Antibody Fv variants against an archaeal DNA repair methyltransferase

The target is methylated-DNA--[protein]-cysteine S-methyltransferase from Archaea.

Target sequence: MNKYPGDNCNTMMDKSEVKTEEDIRRFLADRTEFEKDVYLATYRIPEGKVSTYGRIAKKIGRPNAYRAVGNTLHKNPLHPVVPCHRVVKNDGSFGGDEKRAAERRKQVEDEDVPISNGKVQLCDDILWPSDE

Starting Fv, numbered sequentially along each chain: VH: QLQLQESGPGLVKPSETLTLTCTVSGGSVSSSDYKWVWIRQPPGKGLEWIGHIYYLVHTDYNPSLKSRVTVSVDTSKNQFSLKLNSVAATDTALYYCARRDSISSDSYRDIWGQGTLVTVSS VL: QSALTQPASVSGSPGQSITISCTGTSSNKLLLNVVSWYQQHPGKAPELMIYKANKRPSGVSDRFSGSKSGNTASLTISGLQAEDEADYYCSSRDAKLGYVFGGGTKLTVL

All structures and outcomes here are a computer model's reading of the interface, and none has been measured at the bench.

1. The first candidate is VH Tyr55→Phe + VH Ile103→Ser. Tyr55 rests against target Pro80 and His85, while Ile103 lies on target Glu109 and Asp110. The prediction is level with the start, which remains the baseline. Phe55 keeps both contacts, and Ser103 loses the packing but retains a backbone hydrogen bond to target Asp110, suggesting that neither the tyrosine hydroxyl nor the isoleucine's bulk is essential.

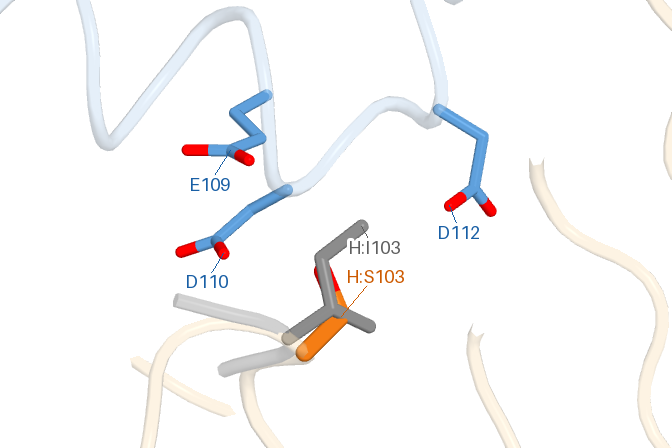
VH Ile103→Ser beside target Glu109, Asp110 and Asp112, with the old side chain gray, the new one orange and target residues blue. The close-ups each come from a single predicted structure, whose polar contacts are dashed; some don't hold up in repeat predictions, and the text doesn't count them.

2. VH Asp60→Lys reverses a CDR-H2 charge that sits near the similarly negative target Glu47. It is predicted to impair binding severely and is dropped. No reliable pose emerges, so contacts cannot explain the loss. One possibility is excess positive charge, since VH Lys35 and VL Arg93 already pair with that glutamate.

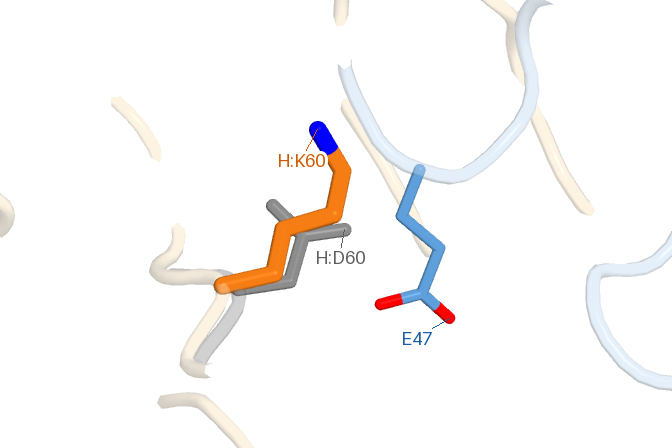
VH Asp60→Lys near target Glu47, with the variant superimposed on the earlier pose.

3. VH Tyr55→Leu + VL Asn33→Leu replaces the ring against target Pro80 and His85, along with a CDR-L1 residue that has no stable partner. The pair comes out ahead in the prediction and becomes the baseline. VH Leu55 keeps only Pro80, VL Leu33 meets target Pro114, and VH Lys35 gains a salt bridge to target Asp112, while nearby CDR-H2 contacts rearrange. Leucine against proline is a plausible hydrophobic gain, but neither mutation can be credited alone.

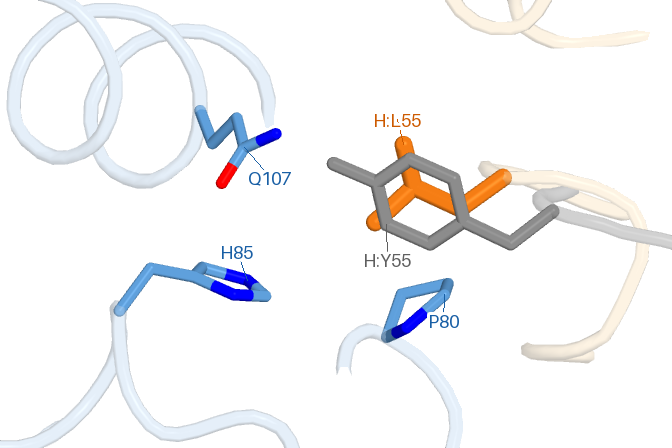
VH Tyr55→Leu with target Pro80, His85 and Gln107.

4. VH Val57→Ile enlarges a CDR-H2 side chain touching target Pro80 and Val81. Predicted binding is essentially unchanged, and valine stays. Isoleucine holds both contacts and also reaches target Lys19, so there seems to be room for another carbon but little reward for it.

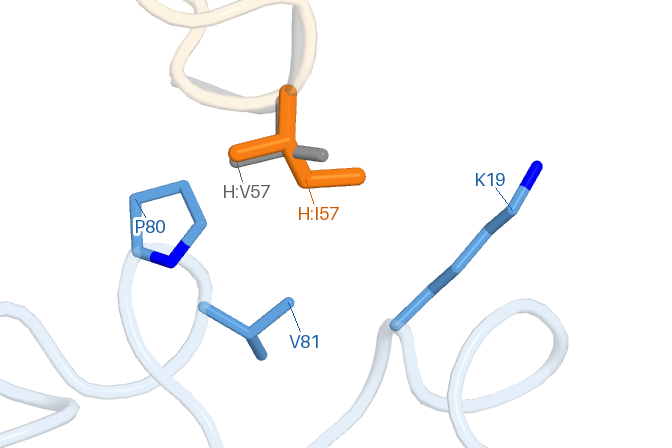
VH Val57→Ile among target Lys19, Pro80 and Val81.

5. VH Tyr54→Arg + VH His58→Gln also alters CDR-H2. Tyr54 lies against target Asp110 and Glu111; His58 contacts target Pro80, Val81 and Pro83 and hydrogen-bonds to the Pro80 backbone. This candidate scores far below the baseline and is set aside. Arg54 forms a salt bridge with target Glu111 but approaches the positive target Arg86, while Gln58 keeps only the hydrogen bond. Repulsion and lost ring packing may both contribute.

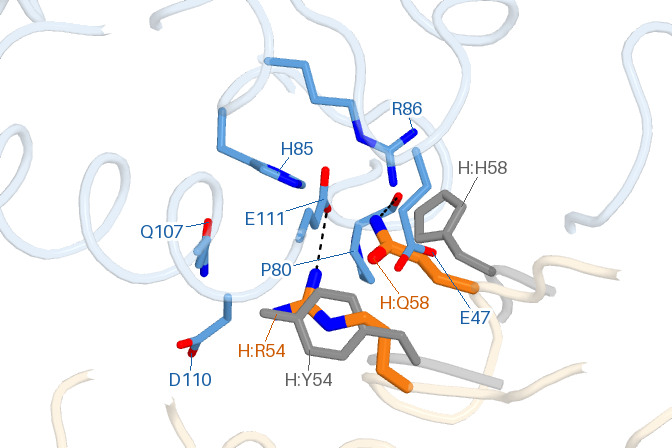
VH Tyr54→Arg + VH His58→Gln with target residues including Pro80, Arg86, Asp110 and Glu111.

6. VL Leu31→Trp puts a large aromatic at a CDR-L1 position with no persistent target contact. The mutation is computed to be favorable and is carried forward. Tryptophan makes no lasting contact either, but VL Leu30 now touches target Gln121, and VH Tyr54 hydrogen-bonds to target Asp110. The benefit may be indirect, perhaps through how the loop settles.

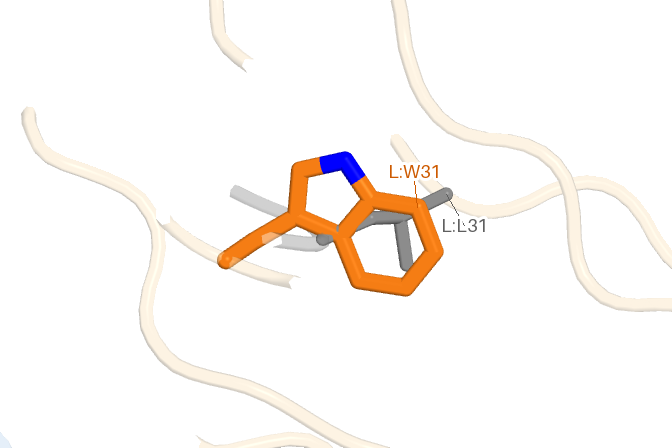
VL Leu31→Trp, with no target residue near enough to show.

7. VL Leu30→Ala + VL Ala95→Gly trims both side chains. Leu30 nestles among target Pro114, Gln121, Cys123 and Ile126, and Ala95, in CDR-L3, touches target Asp125. The computed result is a tie, so the baseline stands. Ala30 retains only Pro114, while the Gly95 backbone hydrogen-bonds to target Lys49. Either that bond offsets the lost packing, or the packing is worth little.

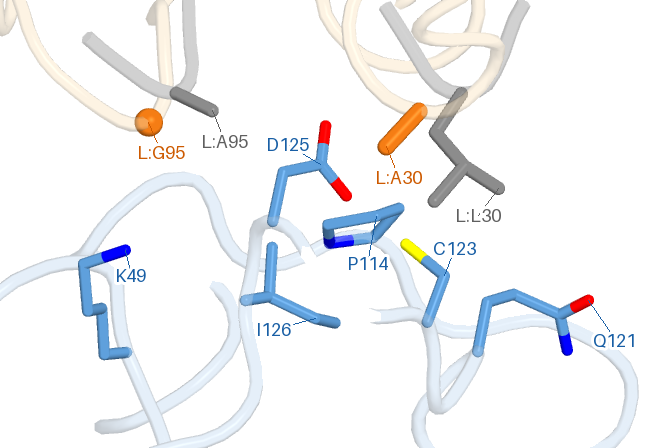
VL Leu30→Ala + VL Ala95→Gly with target Lys49, Pro114, Gln121, Cys123, Asp125 and Ile126.

8. VL Lys29→Ile removes a CDR-L1 charge that has no regular partner on the target. The prediction hardly moves, and lysine is retained. Isoleucine finds no partner either, which probably explains the indifference.

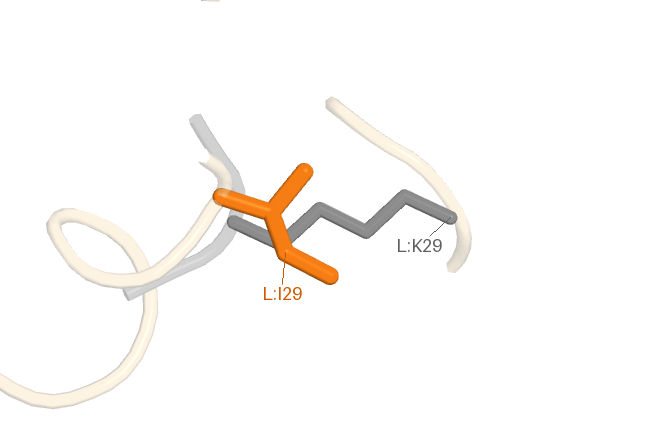
VL Lys29→Ile, with no target residue within drawing range.

9. VL Leu30→Ala, now alone, shortens the side chain lying against target Pro114, Gln121, Cys123 and Ile126. It scores on a par with the baseline, which keeps its leucine. Alanine only grazes Pro114, Cys123 and Ile126. Since no glycine mutation is present to compensate, the leucine's packing appears to add little.

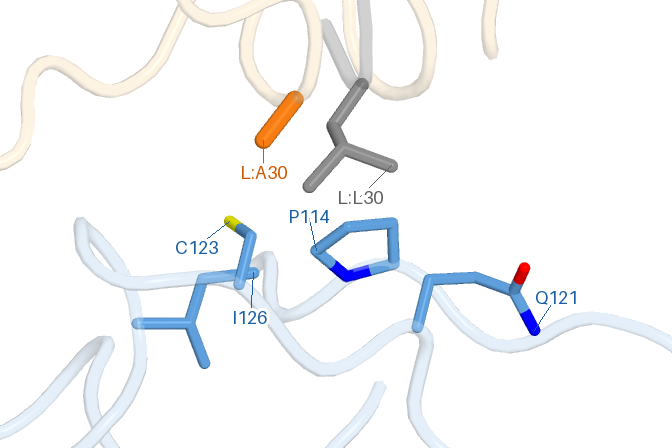
VL Leu30→Ala facing target Pro114, Gln121, Cys123 and Ile126.

10. VH Val57→Glu + VH Ser104→Arg introduces opposite charges. Val57 sits on target Pro80 and Val81, while Ser104, in CDR-H3, just brushes target Lys106, Glu109 and Asp110. The pair is predicted to diminish binding sharply and is not kept. The pose shifts: Glu57 hydrogen-bonds to target Tyr43, and Arg104 scarcely reaches target Asp110. The salt bridges from VH Asp33 to target Lys106 and from VH Lys35 to target Asp112 disappear, as does the VH Tyr54 hydrogen bond. A carboxylate probably suits the nonpolar patch poorly, though the arginine may share the blame.

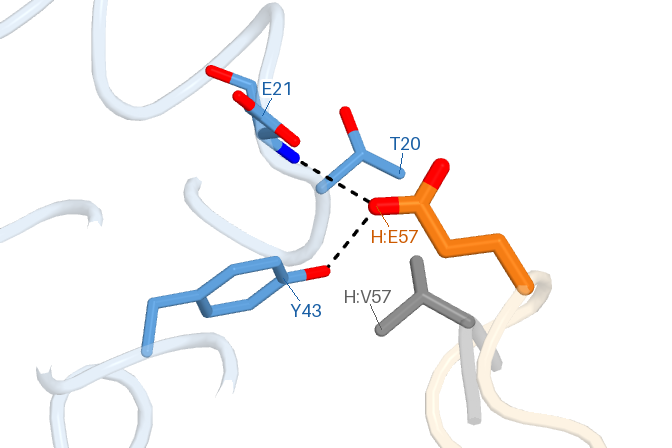
VH Val57→Glu with target Thr20, Glu21 and Tyr43, the old binder overlaid on the new pose.

11. VH Asp110→Val changes a CDR-H3 residue that does not consistently touch the target. It is predicted to boost binding and joins the baseline. Valine also stays off the target, but VH Arg100 gains a hydrogen bond to the backbone of the target's own Asp110. Removing the binder's carboxylate may free that arginine or ease repulsion from an acidic surface.

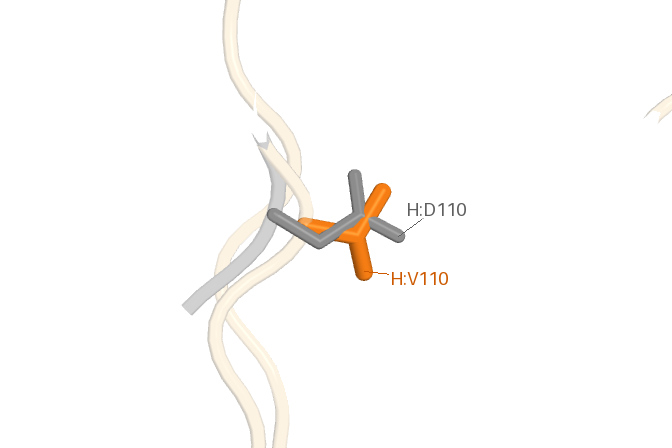
VH Asp110→Val, with no target residue close enough to appear.

12. VH Ile103→Phe places a ring where isoleucine leans on target Glu109 and bonds through its backbone to target Asp110. The change is computed to be neutral and is not adopted. Phenylalanine keeps the bond and covers both residues, while VL Leu30 loses target Gln121. Together with the earlier serine, this suggests that the backbone matters more here than the side chain.

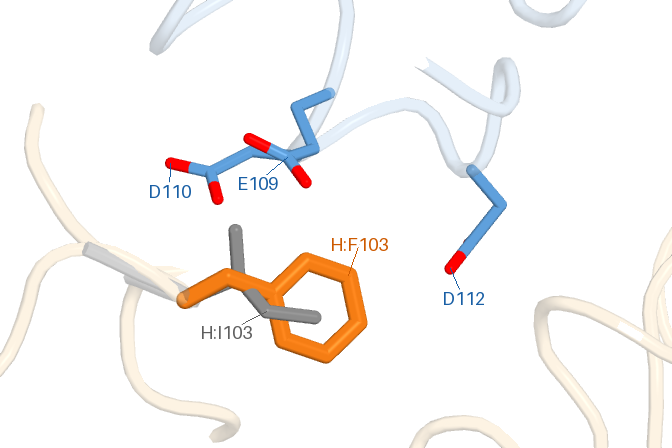
VH Ile103→Phe alongside target Glu109, Asp110 and Asp112.

13. VH Ser102→Asp replaces a CDR-H3 hydroxyl that hydrogen-bonds to target Asp110. It comes out behind in the prediction, so serine stays. Aspartate forms a salt bridge with target Lys106 but loses the hydrogen bond and brings its charge close to target Asp110. Those costs apparently outweigh the new pairing.

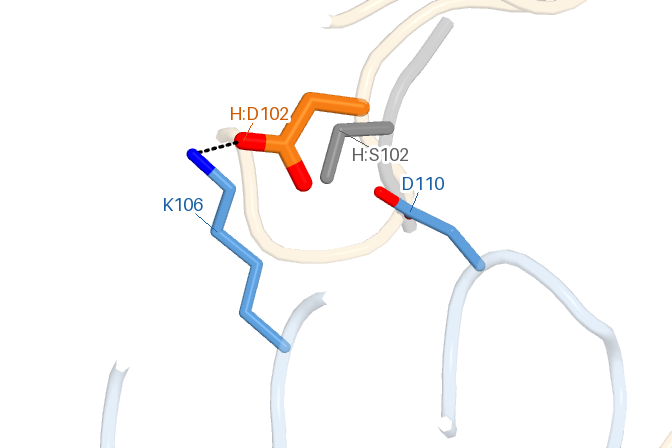
VH Ser102→Asp near target Lys106 and Asp110.

14. VH Asp33→Gln neutralizes a CDR-H1 residue salt-bridged to target Lys106. Modelled binding stays about the same, and the baseline holds. Glutamine loses the bridge and merely skims target Asp110, so that ion pair seems to contribute little.

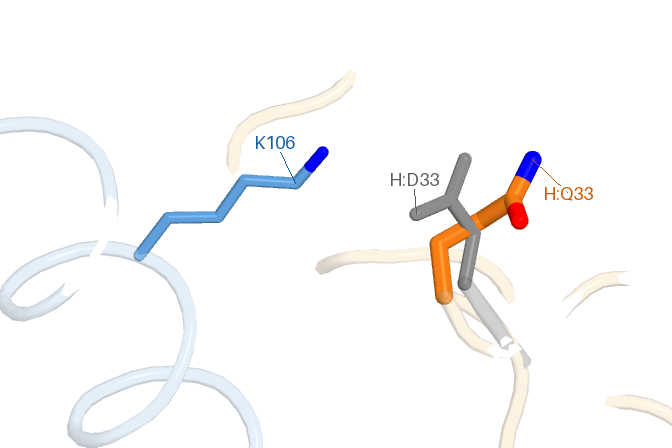
VH Asp33→Gln next to target Lys106.

The best design overall is candidate 11, which carries VH Tyr55→Leu + VH Asp110→Val + VL Leu31→Trp + VL Asn33→Leu. It scores far above the start, and its interface is predicted with confidence.

Final sequence: VH: QLQLQESGPGLVKPSETLTLTCTVSGGSVSSSDYKWVWIRQPPGKGLEWIGHIYLLVHTDYNPSLKSRVTVSVDTSKNQFSLKLNSVAATDTALYYCARRDSISSDSYRVIWGQGTLVTVSS VL: QSALTQPASVSGSPGQSITISCTGTSSNKLWLLVVSWYQQHPGKAPELMIYKANKRPSGVSDRFSGSKSGNTASLTISGLQAEDEADYYCSSRDAKLGYVFGGGTKLTVL

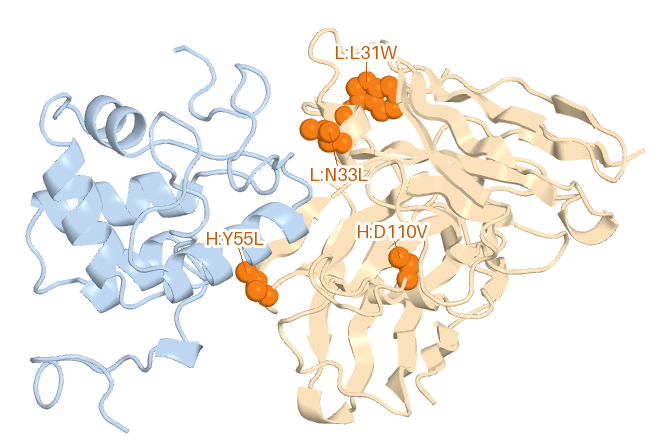
The final complex, with the target pale blue, the binder pale orange and side chains that differ from the start as orange spheres.

The predictions favor a binder that meets the target's acidic Glu47 and Glu109 to Asp112 with well-placed positive charges and hydrogen-bond donors. These include VH Lys35, His52, Tyr54, Arg100 and Ser102, and VL Lys52, Arg93 and Tyr99, though most are judged from contacts alone. The target's proline-containing loops appear to want nonpolar partners: VH Leu55 and valine or isoleucine at VH 57 against Pro80, and VL Leu33 against Pro114. Rings seem worth keeping at VH 54 and 58, and VL Trp31 and VH Val110 are favored without steady contact. VH 33 and 103 and VL 29 and 30 tolerate the replacements tried.

Charge matching alone is a poor guide. The predictions disfavor lysine at VH 60, aspartate at VH 102, and the VH combinations Arg54 with Gln58 and Glu57 with Arg104, even where a new salt bridge forms.